The starting design is a 94-residue helical minibinder directed at a predicted nucleic acid-binding protein from Bacteroidales that contains a PIN domain. It lies across a largely helical face of the target. Every structure here is computed, and every effect on binding comes from a computer's assessment of the modelled interface, with nothing measured.

Target sequence: MNVFLDTNVVIDFMGEREGFFKEASTIFSMIEEGKIQASVSSLTVINCAYILKKAFNSDIMLEKVDALCPLLDVLPITKQQLKEAVRLRPYDYEDAVQYLSALPYNPDVIITRDKKGFNDFDILVMTPVEFVNKAKE

Starting binder sequence: SRLREAVREALERLLGGRTKDEKYIKAIDLAVKHVEELSKKSKEEFREEFRRLAEEEGIDEEAAISVLFWAVKLLFTKGGQAALRRVEARLRAQ

The binder's fourth helix supplies the center of the interface, where Phe69 and Trp70 meet a hydrophobic patch around target Phe13. On one side, the loop after the first helix hydrogen bonds to target Glu16. On the other, the third helix presents arginines to target Glu32 and Glu33. All mutations are in the binder, and each mutant is compared with the parent sequence, meaning the best design so far.

In the Trp70Asp, Lys73Leu mutant, the binder's predicted hold on the target is much weaker, and the complex cannot be modelled reliably. Trp70 normally rests against target Phe13, Met14, Lys64 and Ala67, while Lys73 forms a salt bridge with target Asp66. The pair puts a charge into a hydrophobic patch and removes one from an acidic edge, and either could be costly.

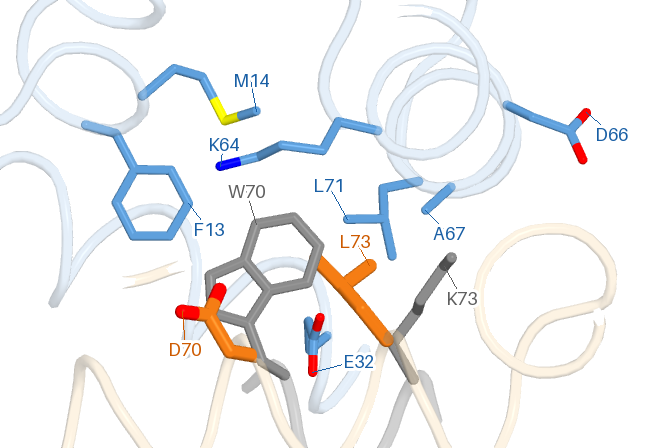
Trp70Asp and Lys73Leu near target Phe13, Met14 and Asp66, with old side chains gray, new ones orange and target residues blue. These views use one predicted model apiece and draw its polar contacts as dashes; the description keeps to bonds found in a majority of the models.

Carrying Arg47Tyr, the design is predicted to be a far weaker binder than the parent sequence, with no dependable placement on the target. Arg47, in the third helix, makes a salt bridge with target Glu32, hydrogen bonds to its backbone and touches target Glu33. A neutral aromatic ring is likely a poor substitute beside these carboxylates.

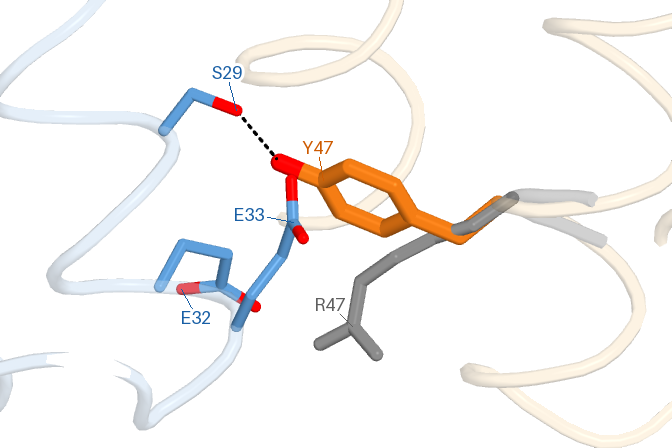
Arg47Tyr beside target Ser29, Glu32 and Glu33.

Leu15Ala is predicted to be highly unfavorable for binding and leaves the binder's position uncertain. This loop leucine only grazes target Glu16 and Phe21, so its contacts do not explain the result. It may help hold the loop in shape.

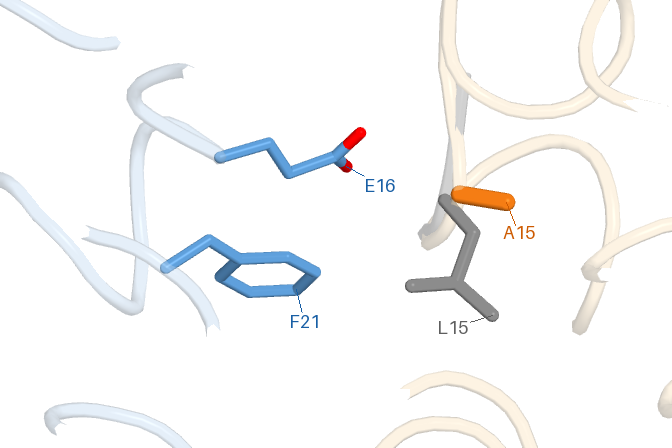
Leu15Ala near target Glu16 and Phe21, with the mutant laid onto the parent's pose.

Relative to the parent sequence, the Ile65Leu, Phe69Met mutant is expected to bind much worse, and no trustworthy arrangement emerges. In the parent, Ile65 leans on target Ser25, and Phe69 fits among target Phe13, Phe28, Glu32 and Leu71. Both replacements are hydrophobic, which suggests that shape matters on this stretch of the fourth helix.

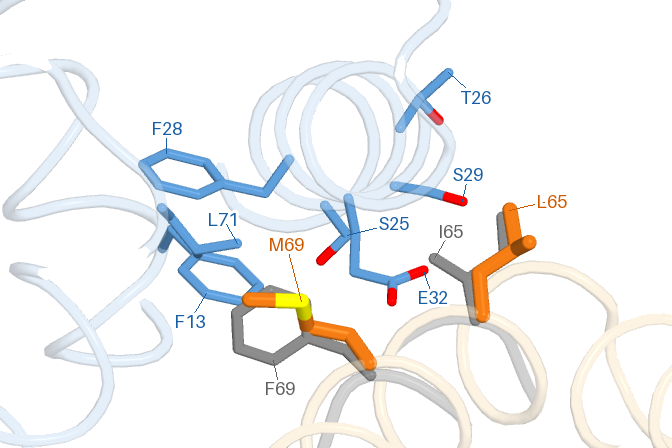
Ile65Leu and Phe69Met among target Phe13, Ser25, Phe28 and Leu71.

If we introduce Ile65Ala, we expect far looser binding, again without a well-defined complex. Alanine lacks most of the bulk that isoleucine sets against target Ser25. The loss probably leaves a gap, showing how a modest contact can matter.

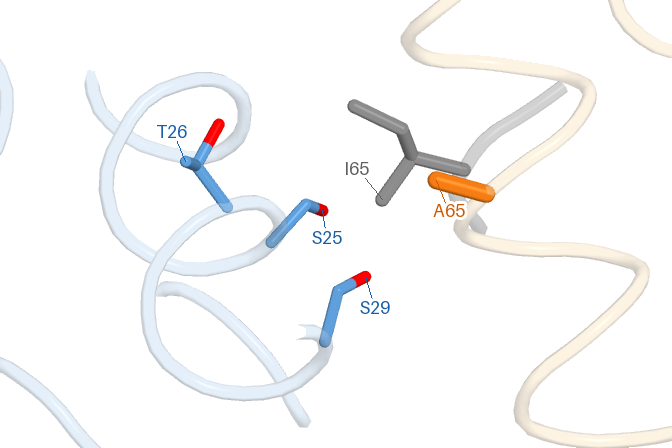
Ile65Ala opposite target Ser25, Thr26 and Ser29.

For the Glu61Asp mutant, the predicted affinity declines. Neither acid at this fourth-helix position makes a lasting contact with the target, so the cause is unclear. Elsewhere, Gly17 and Arg18 lose backbone hydrogen bonds to target Glu16, and Arg18 leaves target Phe21, although Phe69 gains contact with target Met14. Aspartate is a poorer helix former than glutamate and may act indirectly.

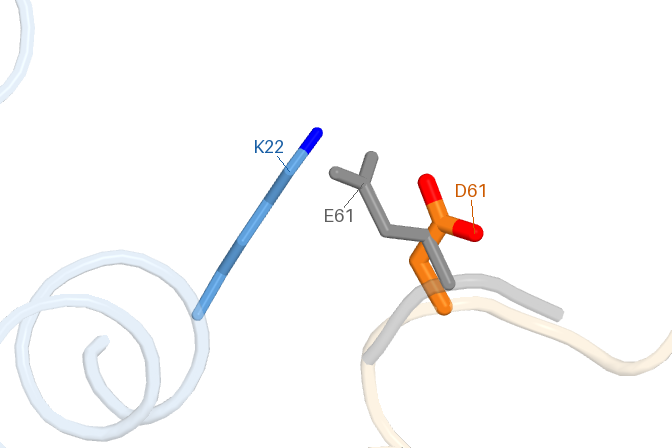
Glu61Asp near target Lys22.

In the Phe69Met mutant, the modelled hold on the target is much weaker, and the binding geometry is unresolved. This isolates one half of the earlier double mutant and shows that it is damaging by itself. A flexible methionine probably cannot replace the flat ring lying against target Phe13 and Phe28.

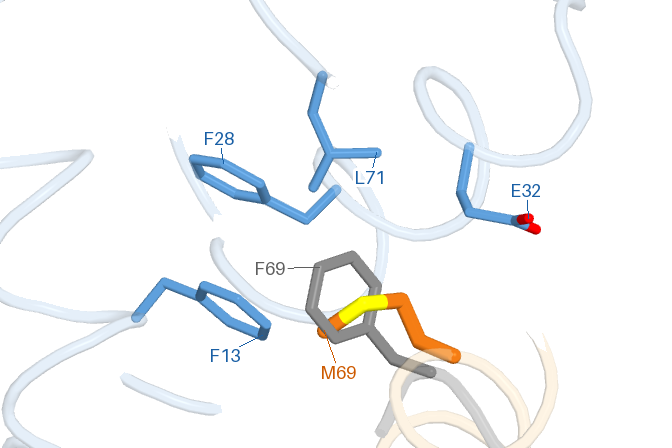
Phe69Met among target Phe13, Phe28, Glu32 and Leu71.

Carrying Gly17Arg, the design is predicted to be a far stronger binder than the parent sequence. Gly17 offers only a backbone hydrogen bond to target Glu16. Arginine keeps it, adds a hydrogen bond to the backbone of target Gly15, and lies against target Glu16 and Phe56. Binder Gly16 also gains a backbone bond to target Glu16, while Arg18 loses one and Ser66 gives up its hydrogen bond to target Ser25. Having a side chain at position 17 seems to anchor the loop, and this mutant becomes the parent sequence.

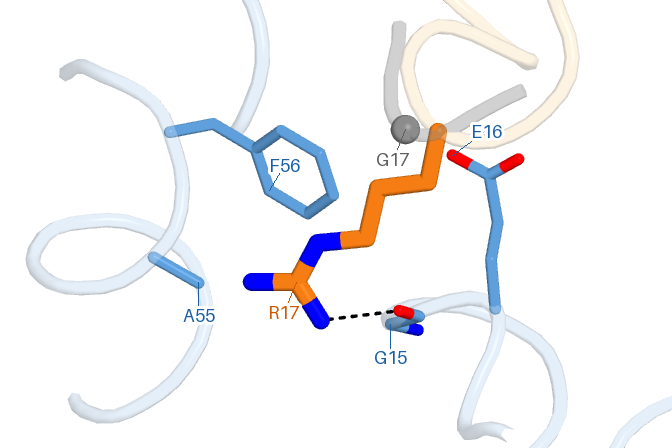
Gly17Arg beside target Gly15, Glu16, Ala55 and Phe56.

The combination of Val72Ser and Gly80Arg is predicted to be very unfavorable for binding. Arg80, in the fifth helix, makes a salt bridge with target Asp66, but the small, polar Ser72 loses valine's contact with target Glu32. The binder shifts, and Gly16 and Arg17 lose their hydrogen bonds to target Gly15 and Glu16. The new ion pair apparently does not make up for these losses.

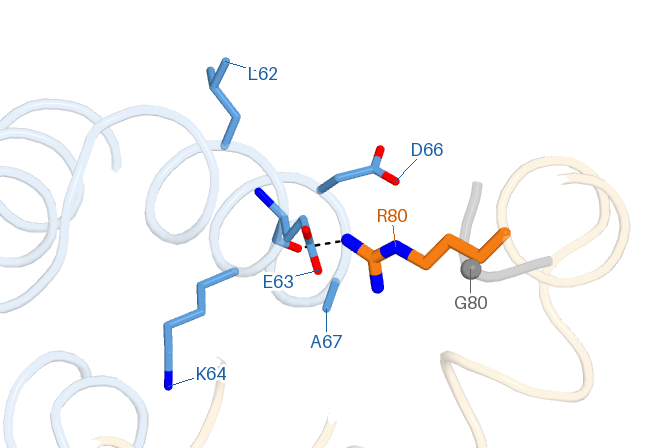
Gly80Arg near target Glu63 and Asp66, with the old binder laid onto the new pose.

Relative to the parent sequence, the Leu14Phe, Ala83Pro mutant is expected to bind far worse. Phe14, in the first helix, keeps the backbone hydrogen bond to target Lys64, and both new residues press against target Glu63. However, the same loop hydrogen bonds disappear. The larger ring could displace the loop, or proline could distort the fifth helix.

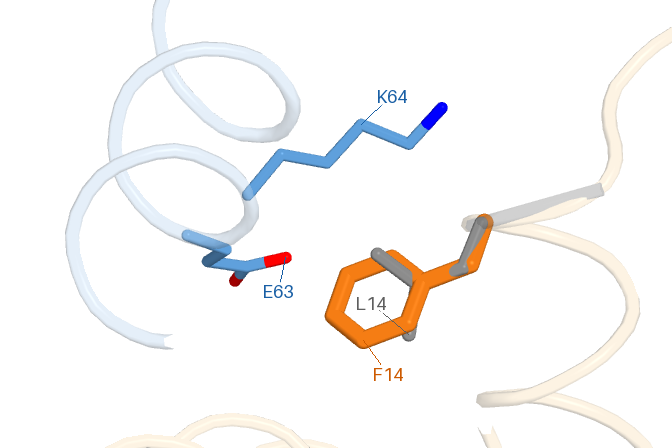
Leu14Phe against target Glu63 and Lys64.

If we introduce Arg17Ser, Arg18Ser and Lys73Val, we expect much looser binding. Ser17 only brushes target Glu16 and loses target Gly15 and Phe56. Ser18 hydrogen bonds to target Glu16 but lacks arginine's contact with target Phe21 and its salt bridge with target Glu18. Val73 cannot pair with target Asp66. All three shorten a side chain and remove a positive charge facing an acidic surface, so their shares cannot be separated.

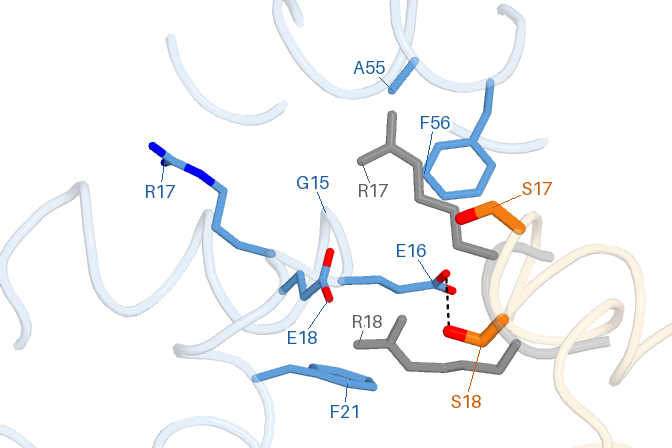
Arg17Ser and Arg18Ser near target Gly15, Glu16, Glu18, Phe21 and Phe56.

For the Val72His, Gly79Lys mutant, the predicted affinity declines sharply. Lys79 reaches from the fifth helix to form a salt bridge with target Asp66, whereas His72 scarcely meets target Glu32. Arg18 and Tyr24 find new polar contacts with target Glu16, but Gly16 and Arg17 lose their hydrogen bonds. As with Arg80, an added charge pair accompanies both a change at position 72 and a loosened loop.

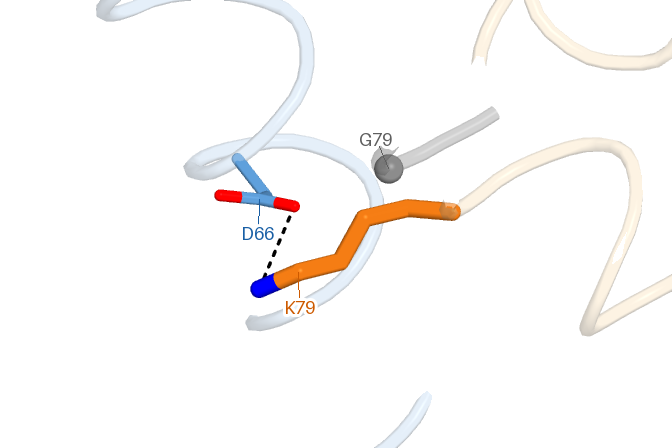
Gly79Lys beside target Asp66.

In the Phe69Ile mutant, the binder's computed hold is much weaker, and its location on the target is in doubt. Branched isoleucine, like flexible methionine, is hydrophobic but has no ring. Together they suggest that the pocket lined by target Phe13, Phe28 and Leu71 needs the size and flatness of phenylalanine.

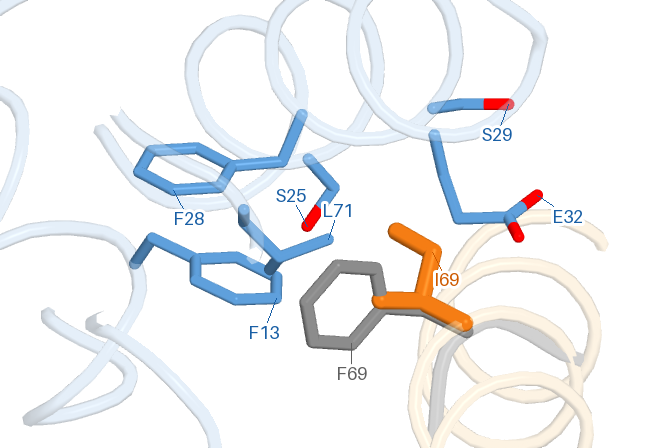
Phe69Ile among target Phe13, Phe28, Glu32 and Leu71.

Carrying Leu14Ile and Arg18Phe, the design is predicted to be a far weaker binder than the parent sequence, and it cannot be placed reliably. Isoleucine branches next to the backbone that hydrogen bonds to target Lys64 and may disturb it. The phenylalanine side chain can form neither arginine's hydrogen bond to target Glu16 nor its salt bridge with target Glu18. Either change could be responsible.

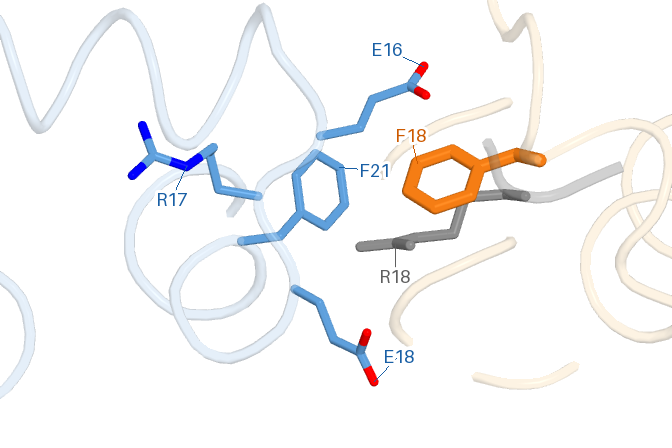
Arg18Phe near target Glu16, Glu18 and Phe21.

The combination of Ser66Asn, Trp70Phe and Gly80Pro is predicted to be strongly unfavorable for binding and yields no settled complex. Asparagine adds bulk where Ser66 meets target Phe21, phenylalanine offers less surface to target Phe13 and Met14, and proline may disrupt the fifth helix. Both mutants that replace Trp70 fare poorly, though neither tests it alone.

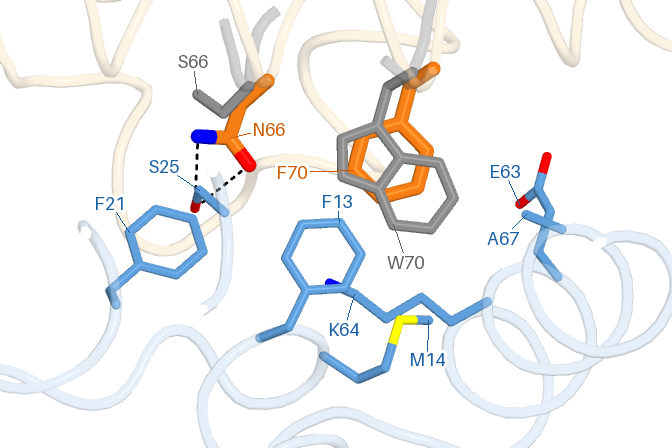
Ser66Asn and Trp70Phe near target Phe13, Met14, Phe21 and Ser25.

Relative to the parent sequence, the Arg17Asn, Lys73Leu mutant is predicted to bind worse. Asn17 retains arginine's contacts with target Gly15, Glu16 and Phe56, so these do not require a positive charge. Leu73 touches target Leu71 but forfeits the salt bridge with target Asp66 and a hydrogen bond to the backbone of target Glu63. The contacts point toward position 73, although its effect is not isolated.

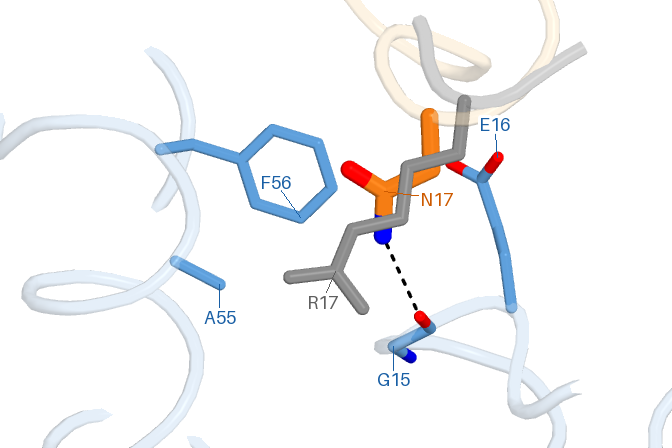
Arg17Asn beside target Gly15, Glu16 and Phe56.

If we introduce Gly16Ala and Arg18His, we expect tighter binding. Ala16 keeps the backbone hydrogen bond to target Glu16 and adds contact with target Phe56. His18 gives up the salt bridge with target Glu18, but hydrogen bonds to target Glu16 and stays against target Phe21. Alanine may stiffen the loop, while histidine combines a ring with the polar atoms that phenylalanine lacks. Both mutations pass into the parent sequence.

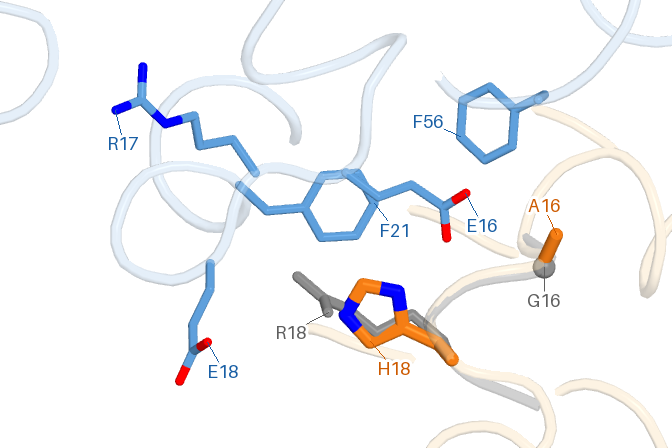
Gly16Ala and Arg18His near target Glu16, Phe21 and Phe56.

For the Arg13Asn, Val72Ile, Arg92Ala mutant, the predicted affinity improves. Asn13, in the first helix, still touches target Ile60 but drops the salt bridge to target Glu63, which now pairs with Lys73. Ile72 keeps the contact with target Glu32 using a slightly larger side chain, and binder Lys43 gains a salt bridge to that glutamate. Position 92 has no persistent contact before or after. The gain may reflect better packing or rearranged charge pairs, and all three mutations are carried forward.

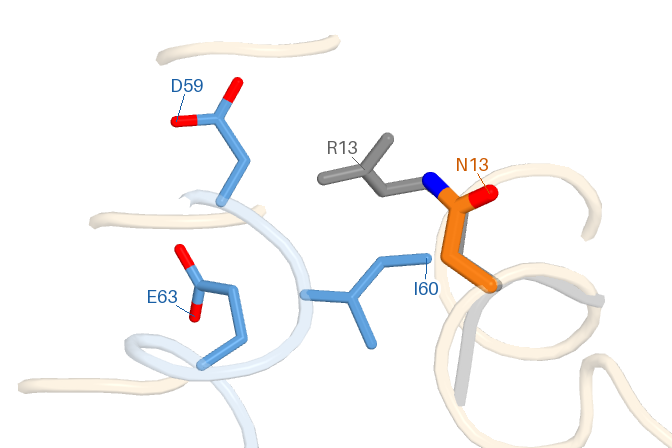
Arg13Asn near target Asp59, Ile60 and Glu63.

In the Ala16Gly, Arg17Gly, Ile72Val mutant, the predicted hold on the target is much weaker. These reversions preserve the backbone hydrogen bonds to target Glu16, but the loop loses target Gly15 and Phe56. The His18 hydrogen bond and the Lys43 salt bridge also vanish, though Val72 still meets target Glu32. Consistent with Gly17Arg, backbone bonds alone seem insufficient to secure the loop.

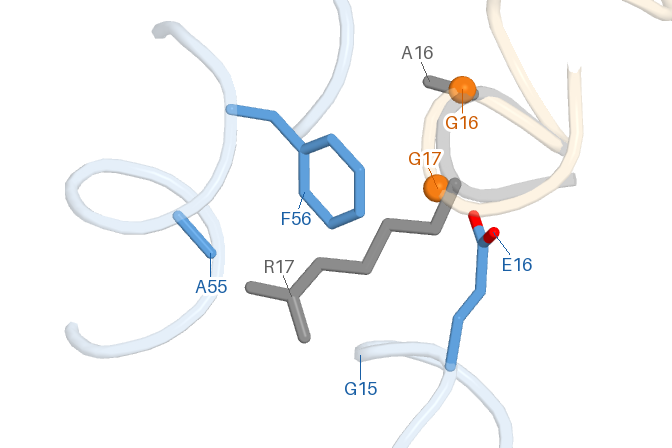
Ala16Gly and Arg17Gly near target Gly15, Glu16 and Phe56.

The best design therefore carries Arg13Asn, Gly16Ala, Gly17Arg, Arg18His, Val72Ile and Arg92Ala. It is predicted to bind far better than the starting design, and its interface is modelled with confidence.

Final binder sequence: SRLREAVREALENLLARHTKDEKYIKAIDLAVKHVEELSKKSKEEFREEFRRLAEEEGIDEEAAISVLFWAIKLLFTKGGQAALRRVEARLAAQ

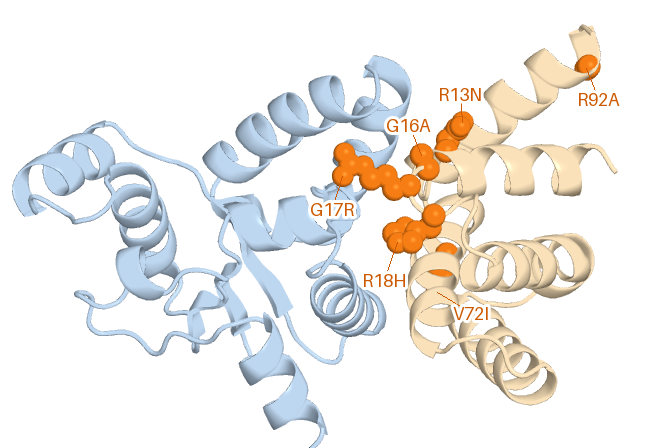
The final complex, with the target pale blue, the binder pale orange and side chains that differ from the start as orange spheres.

Against this target, the predictions favor a hydrophobic center on the binder's fourth helix: phenylalanine at 69, isoleucine at 65 and, on less direct evidence, tryptophan at 70 and isoleucine or valine at 72. Around it they favor positive charges, especially Arg47 toward target Glu32 and, less certainly, Lys73 toward target Glu63 and Asp66. In the loop, they favor keeping Leu15 and placing alanine, arginine and histidine at 16 to 18, where they engage target Gly15, Glu16, Phe21 and Phe56. They disfavor removing the ring at 69, shrinking 65, shortening Glu61 and returning the loop to glycines. New salt bridges from the fifth helix are not predicted to pay off in mutants that also lose the contact at 72 and the loop's hydrogen bonds.